Client: What surface does this nanobody cover on its target, a Rieske domain-containing protein from Cytophagales?

The target sequence is MAWHKLFNSSAEAKAAIPLTKAKLFIIDGQRICLAQTAAGFFAVDDECPHLGESLSKGTTNYLNEVVCPWHNYRYNLNNGAECKYRTRSVKTYSIKEEAAGLYIEV

The starting nanobody is EVQLVESGGRLVRTGGSLRLSCAASGFTFSDFAMGWFRQAPGKEREVVAAIDEDGDITWHADFVKGRFTISRDNAKNTVYLQMNSLKPEDTAVYYCAANKIDDDGSATEYWGQGTQVTVSS

Predicted complex (target, then binder):
């Protein structure tokens, strides 16, 4: 696993991914949903475990979840768990924010 | 007219407890997730806790986990924050907020005016 720089600053990251929104990144062949909540930036696998819809097309909420746009399945961004435990969890990725920028471990 | 009115903020000593209330009117309360936020002087507003529409799912920020508990009573259109083991770092204005994500992904969000909590040494 290795650290990858996604943004050169927190301000750049917030401009690219507004609060409640997410963006798709492809890093080492992995499709990753990078999301912003009121608690910060979080990363999960982009494929919704329910039916495979892209989580980066969804929104985030107060519960620190990403909401799949197709059937509104919700996934906890800290541990990947689906809110009613109806599907398998999504994989989560570590994010770190430093003076030099925002990084993801893939 | 939409209103969220926080109450219960006051001065307490370190180690003390408070219960904040937020009374909602002017919208269908049970359609909204609810959150508590706080803002200390010179700091950005930060999320403290949140609860889903029917109260089944809660989330708490790590800095309050084990000390604060969010709950709601949909019959009374009220959300609560039980605050235990208070620390001086918890001194802030606490805001109640309501949020609904519609099926098309758009959001409706309402905010209260805030209630001051002060925790003394």
């Amino acid at each position: 696993m290795a650290w990858h720089k996604l943004f050169n600053s927190s301000a750049e990251a917030k401009a690219a991914i507004p609060l409640t929104k997410a963006k798709l990144f492809i890093i080492d062949g992995q499709r990753i949903c990078l999301a912003q909540t009121a608690a910060g930036f979080f990363a999960v696998d982009d494929e919704c475990p329910h039916l495979g819809e892209s989580l980066s097309k969804g929104t985030t909420n107060y519960l620190n979840e990403v909401v799949c746009p197709w059937h509104n399945y919700r996934y906890n961004l800290n541990n990947g768990a689906e809110c009613k435990y109806r599907t398998r969890s999504v994989k989560t990725y570590s994010i770190k924010e430093e003076a030099a920028g925002l990084y993801i471990e893939v | 007219e939409v209103q969220l009115v926080e109450s219960g903020g006051r001065l307490v000593r370190t180690g003390g407890s408070l219960r904040l209330s937020c009374a909602a009117s002017g919208f269908t309360f049970s359609d909204f997730a609810m959150g508590w936020f706080r803002q200390a002087p010179g700091k950005e507003r930060e999320v403290v806790a949140a609860i889903d529409e029917d109260g089944d799912i809660t989330w708490h920020a790590d800095f309050v986990k084990g000390r604060f508990t969010i709950s709601r009573d949909n019959a009374k259109n009220t959300v609560y924050l039980q605050m235990n083991s208070l620390k001086p770092e918890d001194t802030a204005v606490y805001y109640c907020a309501a949020n609904k994500i519609d099926d098309d992904g758009s959001a409706t969000e309402y905010w209260g005016q805030g209630t001051q909590v002060t925790v003394s040494s």

Consultant: It covers a patch of loops and strands around target Y62 and L63, with each chain numbered sequentially rather than by an antibody scheme. All structures and binding effects here are computed, so they are plausible estimates rather than measurements. Binder F37, A50, A97, N99 and E109 surround target Y62, while binder V47 and W59 reach target A39. Binder D52 and D56 form salt bridges with target R74 and K84, respectively.

Client: The first trial changes CDR3, with D to Y at position 103 and D to G at position 104. What happens?

Consultant: Predicted binding is much stronger, and this becomes the parent, the design that further substitutions build on. Both aspartates were nearly idle. Now Y103 rests against target H71 and N72, and G104 makes a backbone hydrogen bond with target P69. Binder I101 also gains contacts with target N61, V67 and N72. An aromatic ring beside a flexible glycine may help the loop settle, though their contributions cannot be separated.

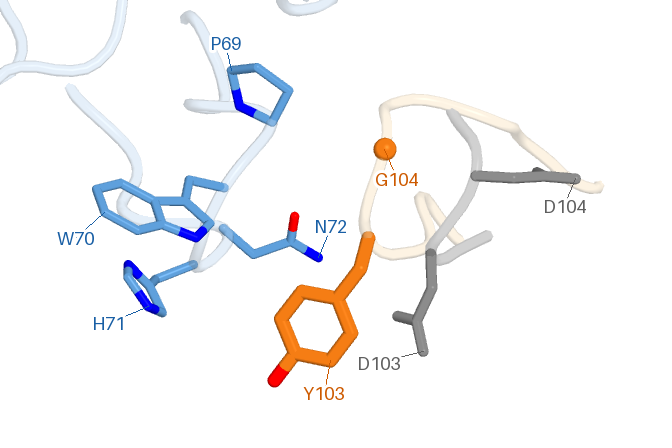
D to Y at position 103 and D to G at position 104, with old side chains gray, new ones orange, and target P69, W70, H71 and N72 blue. These views use one predicted model apiece and draw its polar contacts as dashes; the description keeps to bonds found in a majority of the models.

Client: What about I to V at position 101, in the same loop?

Consultant: That is predicted to weaken binding, so the parent stays. Valine keeps the contact with target V67 but loses the packing on N61 and the backbone hydrogen bond to N72. Being one carbon smaller, it probably cannot span this patch.

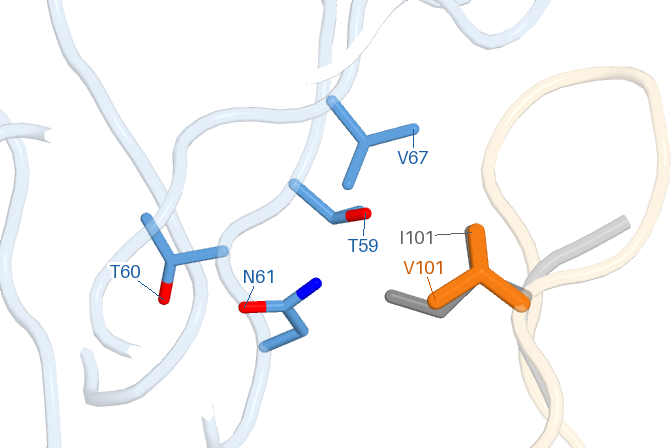
I to V at position 101, beside target T59, T60, N61 and V67.

Client: And N to Q at position 99, also in CDR3?

Consultant: It comes out ahead in the prediction and is carried forward. Asparagine simply lay against target Y62. Glutamine keeps that contact, adds target N61 and hydrogen-bonds to the Y62 backbone. The extra methylene seems to bring the same amide group within reach of a partner.

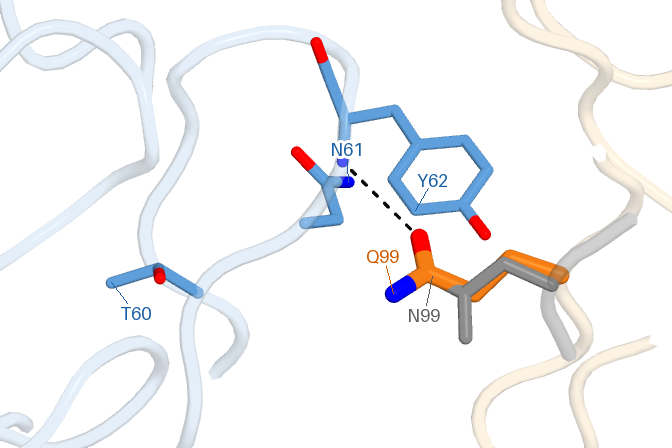
N to Q at position 99, with target T60, N61 and Y62.

Client: How do A to V at position 98 and I to T at position 101 fare together?

Consultant: This CDR3 pair is computed to be strongly unfavorable and is dropped. Position 98 only grazes target Y62 either way. Threonine, smaller and more polar, replaces isoleucine's packing and backbone hydrogen bond with glancing contacts. Farther off, binder D52 loses its salt bridge with target R74. Position 101 is a likely cause, but the valine may contribute.

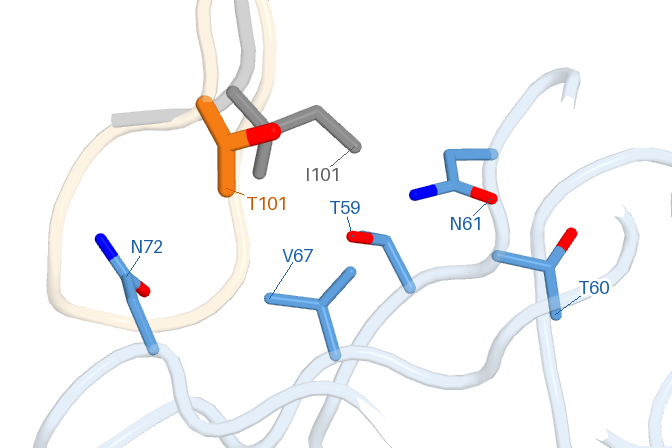
I to T at position 101, among target T59, N61, V67 and N72.

Client: What comes of I to G at position 101 with Y to F at position 103?

Consultant: The variant is predicted to bind far more weakly, leaving the parent in place. Glycine has no side chain to replace isoleucine's packing. Phenylalanine, lacking tyrosine's hydroxyl, meets target V67 and N72 instead of H71 and N72. Binder G104 also loses its bond to target P69, suggesting that the loop shifts.

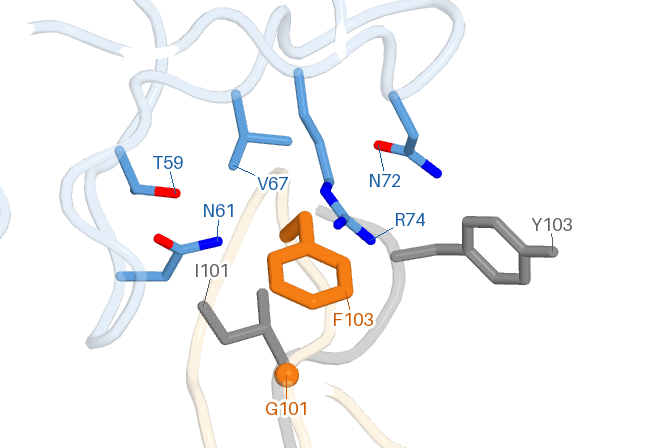
I to G at position 101 and Y to F at position 103 near target N61, V67 and N72, with the parent laid onto the new pose.

Client: And T to N at position 58 in CDR2, with A to V at position 98?

Consultant: They come out behind in the prediction, and neither is kept. Before and after, position 58 merely brushes target L63, and position 98 target Y62. Binder Q99 gains a hydrogen bond to the target T60 backbone, while I101 loses its bond to target N72. The same gain and loss appear in the earlier V98 trial, so valine may be nudging CDR3.

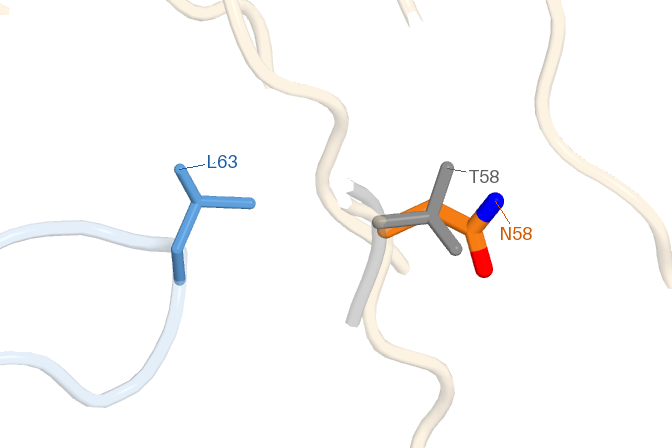
T to N at position 58, next to target L63.

Client: What about D to Y at position 52 in CDR2, plus Q to K at position 99?

Consultant: Predicted binding is much weaker, so the parent stands. The pair removes the acid that meets target R74 and the amide that bonds to the target Y62 backbone. The variant cannot be placed reliably, so its contacts are unknown, and either loss could be responsible.

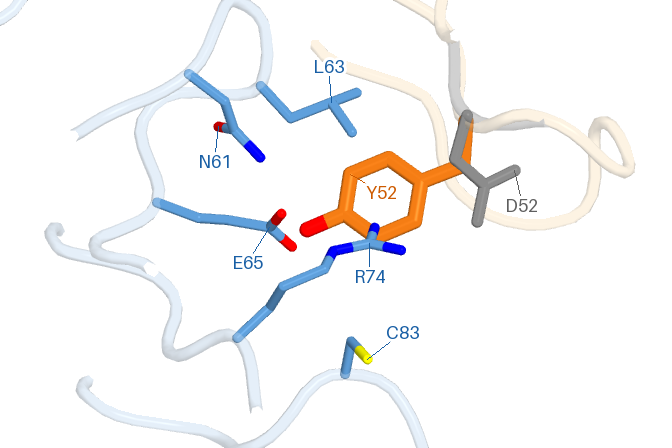
D to Y at position 52, laid onto the parent's pose near target L63, E65 and R74.

Client: How about A to I at position 33 in CDR1, with G to R at position 104?

Consultant: This is predicted to strengthen binding, and both substitutions enter the parent. Alanine had no stable contact, whereas isoleucine reaches target N61, Y62 and L63. Binder F37 also picks up target A38. Arginine finds no steady partner and gives up glycine's bond to target P69, while I101 loses target V67 and N72, and Y103 loses target H71. The new central packing plausibly outweighs those losses, though no variant isolates it.

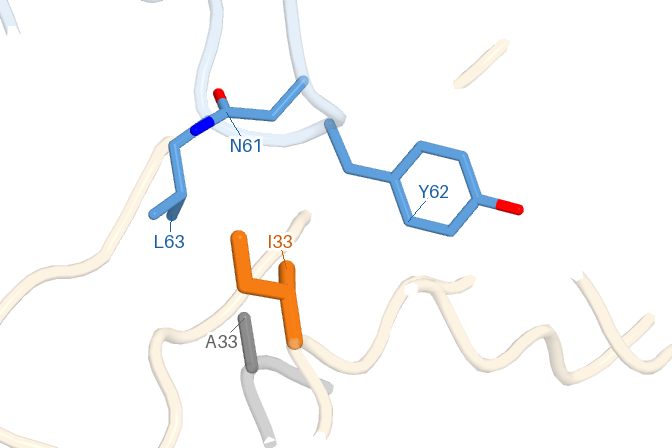
A to I at position 33, facing target N61, Y62 and L63.

Client: What does A to N at position 107 do?

Consultant: Predicted binding is essentially unchanged, and alanine stays. This CDR3 position goes from no lasting contact to skimming target T20, apparently too peripheral for the amide to help.

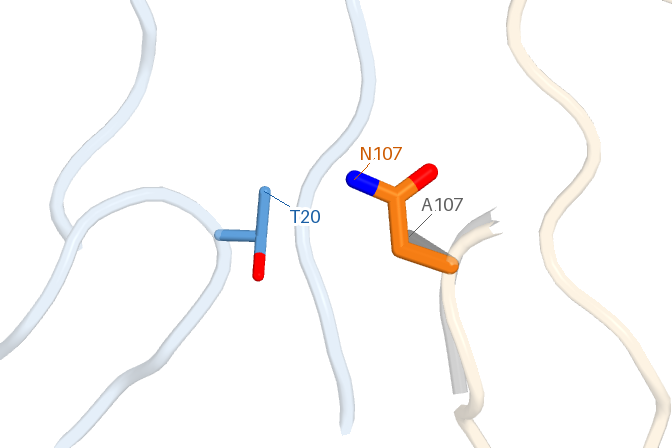
A to N at position 107, near target T20.

Client: What of I to V at position 33 with Q to D at position 99?

Consultant: That pair falls far behind in the prediction and is discarded. Both shorter side chains lose target N61, and position 99 also loses its hydrogen bond to the Y62 backbone. Binder I101 slips off target T59 as well. Reach probably matters, and a charged aspartate cannot donate a hydrogen bond as glutamine can.

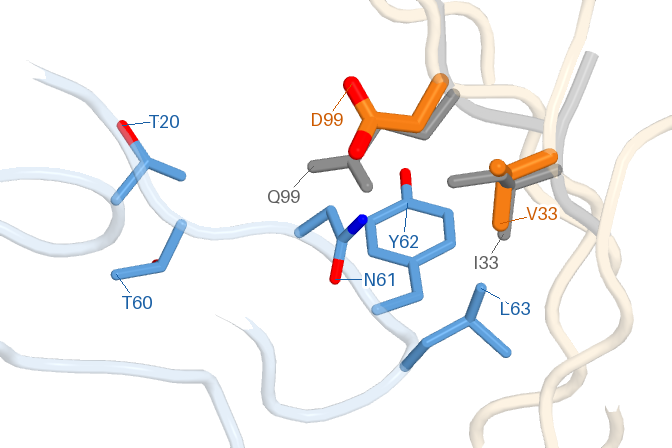
I to V at position 33 and Q to D at position 99, around target N61, Y62 and L63.

Client: In CDR2, what do I to M at position 57 and T to I at position 58 do?

Consultant: They are computed to be unfavorable, so the parent is retained. I57 sat against target C83, while the more flexible methionine only skims it and its surroundings. Position 58 loses its faint touch on target L63, and binder E109 its hydrogen bond to target Y62. Several loose contacts seem a poor exchange for a settled one.

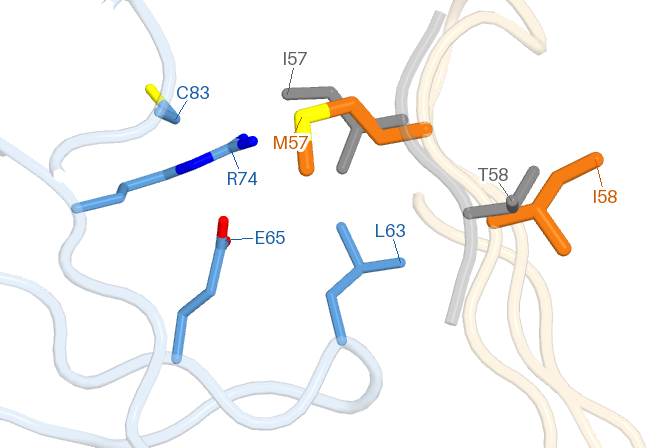
I to M at position 57 and T to I at position 58, with target L63, E65, R74 and C83.

Client: And W to M at position 59 with A to I at position 98?

Consultant: The design is predicted to bind more weakly and is set aside. In the parent, this CDR2 tryptophan covers target A39, L63 and N64 and hydrogen-bonds to N78. Methionine retains only L63. I98 adds a backbone hydrogen bond to target Y62, which apparently cannot make up for the broad indole ring.

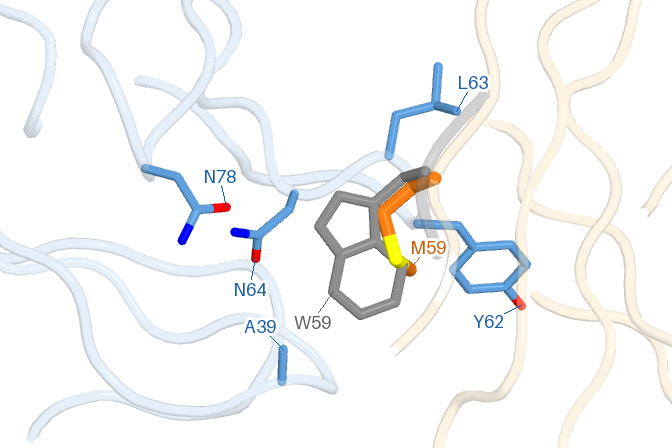
W to M at position 59, beside target A39, L63, N64 and N78.

Client: What happens with G to Y at position 105 in CDR3?

Consultant: It comes out about level in the prediction, and glycine remains. The backbone hydrogen bond to target K21 disappears, and the ring finds no stable partner. The contacts do not explain why that loss costs so little.

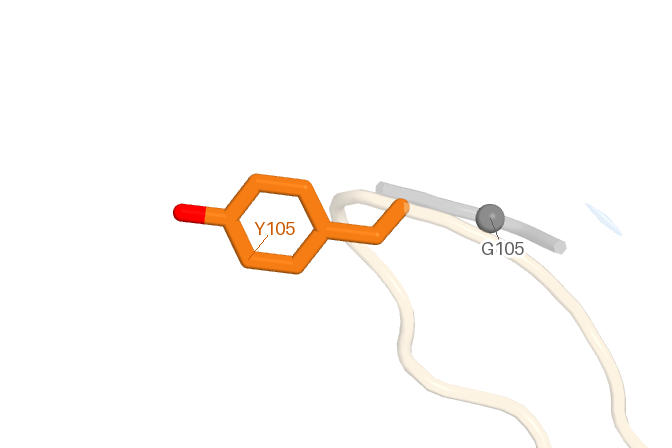
G to Y at position 105, with the parent laid onto the new pose and no target residue close enough to draw.

Client: How does I to A at position 33 fare with Q to K at position 99?

Consultant: It is predicted to weaken binding greatly and is not kept. No trustworthy arrangement of the complex emerges. Both original side chains lay against target N61 and Y62. Earlier parents tolerate A33, while both K99 variants lack a reliable placement, which casts suspicion on the positive charge without isolating it.

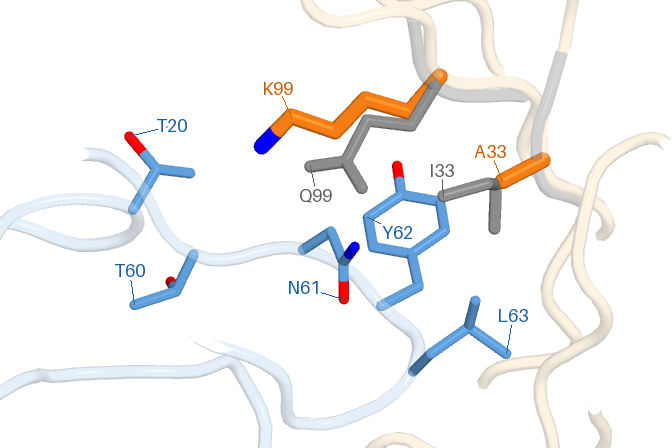
I to A at position 33 and Q to K at position 99, laid onto the parent's pose by target N61, Y62 and L63.

Client: What about A to V at position 50 and I to L at position 51, in CDR2?

Consultant: These are computed to be highly unfavorable, and the parent holds. A50 nestles against target Y62 and L63, while I51 hardly reaches L63. The variant's position is too uncertain to read contacts from, but a branched valine may crowd a space suited to a methyl group.

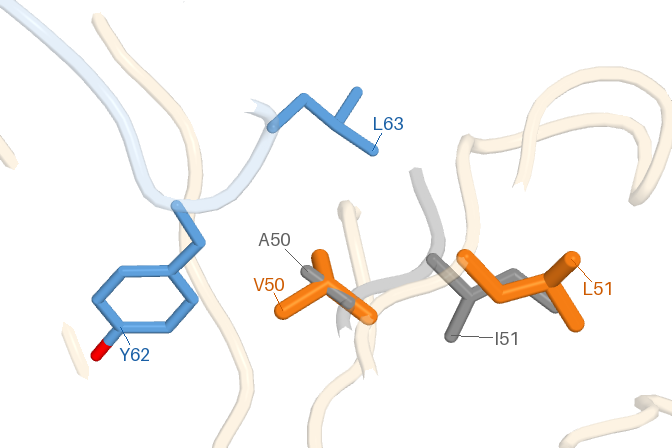
A to V at position 50 and I to L at position 51, with target Y62 and L63.

Client: How does I to W at position 57, also in CDR2, turn out?

Consultant: It comes out behind in the prediction, so isoleucine stays. Tryptophan keeps isoleucine's packing on target C83, hydrogen-bonds to that residue's backbone and also reaches target Y85. These added contacts do not explain the result, and they show that touching more of the target need not improve predicted binding.

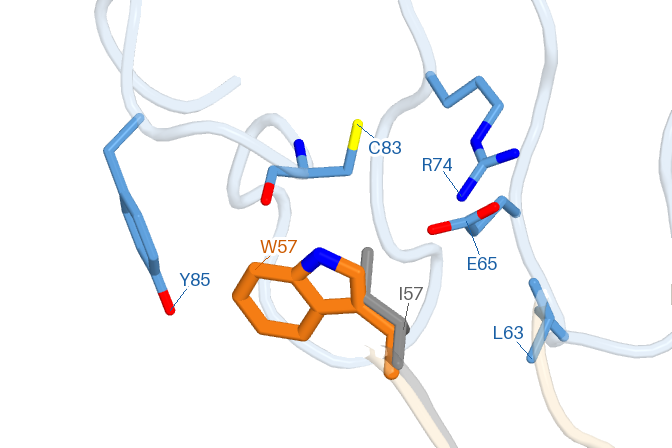
I to W at position 57, with target L63, E65, R74, C83 and Y85.

Client: And E to W at position 53, in the same loop?

Consultant: The variant is predicted to bind more tightly and becomes the parent. Despite its opposite charge, glutamate made only marginal contact with target R74 in the preceding parent. Tryptophan lies against that arginine, and binder D52 gains packing on target L63. An indole face suits arginine's flat, charged group, so a cation–pi interaction is plausible.

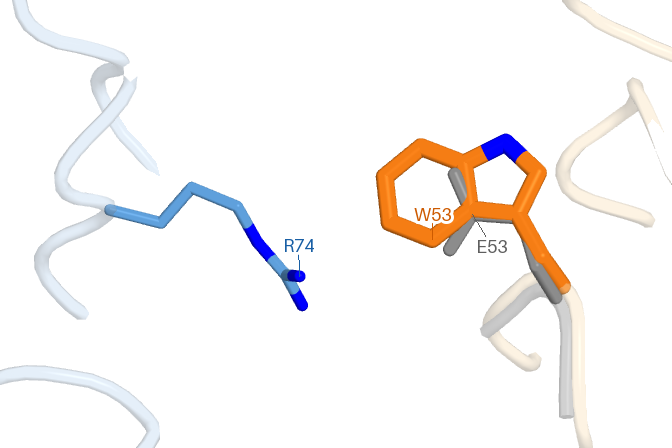
E to W at position 53, beside target R74.

Client: What does A to I at position 50 do alone?

Consultant: Predicted binding is far weaker, so alanine stays. Its close fit against target Y62 and L63 gives way to a complex with no dependable geometry. This time the substitution is isolated, supporting the inference that larger branched side chains do not fit here.

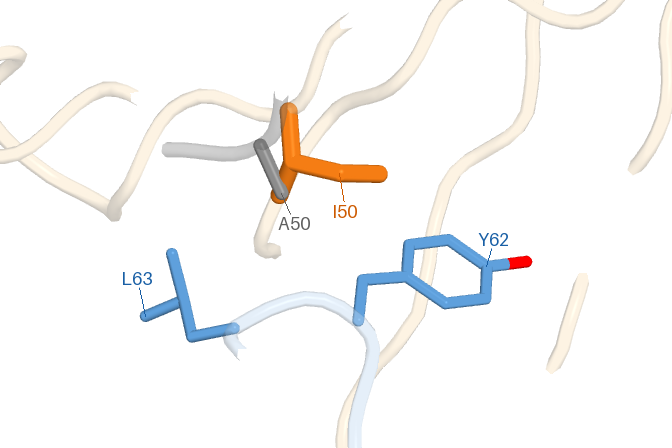
A to I at position 50, next to target Y62 and L63.

Client: Which design is best overall?

Consultant: It is the parent that gains W53, and it is predicted to bind far more tightly than the start, with a confidently modelled interface. It differs from the starting nanobody in carrying I33, W53, Q99, Y103 and R104.

Its sequence is EVQLVESGGRLVRTGGSLRLSCAASGFTFSDFIMGWFRQAPGKEREVVAAIDWDGDITWHADFVKGRFTISRDNAKNTVYLQMNSLKPEDTAVYYCAAQKIDYRGSATEYWGQGTQVTVSS

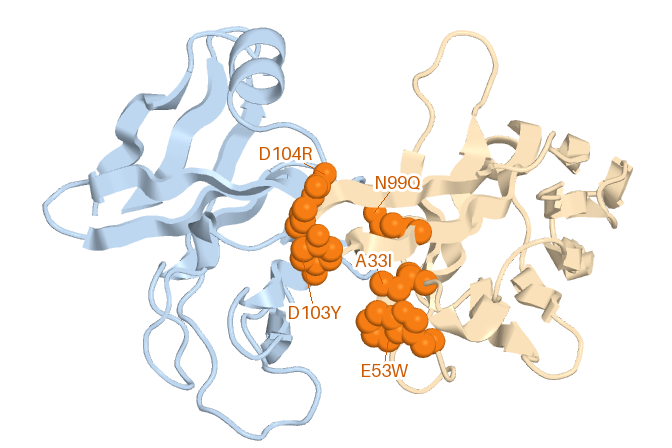
The whole final complex, with the target pale blue, the binder pale orange and the side chains that differ from the start as orange spheres.

Client: What does this target want from a binder?

Consultant: The predictions favor a close fit around target N61, Y62 and L63. On the binder, that means a small alanine at position 50, a glutamine at 99 long enough to bond to the target backbone, and probably a hydrophobic side chain with isoleucine's reach at 33. Binder F37, A97 and E109 complete the enclosure of target Y62.

Around that center, they favor a broad tryptophan at position 59 and isoleucine over smaller residues at 101. Target R74 is met by an acid at position 52 and an aromatic face at 53. Binder Y103 arrives with a large predicted gain, though it shares the credit and is not among the main final contacts.

The things to avoid, by these predictions, are larger branched side chains at position 50, tryptophan at 57 and a shortened side chain at 101. Charge at 99 and extra bulk at 98 also look unfavorable, although both appear only alongside other substitutions. The changes tried at the peripheral positions 105 and 107 make little computed difference.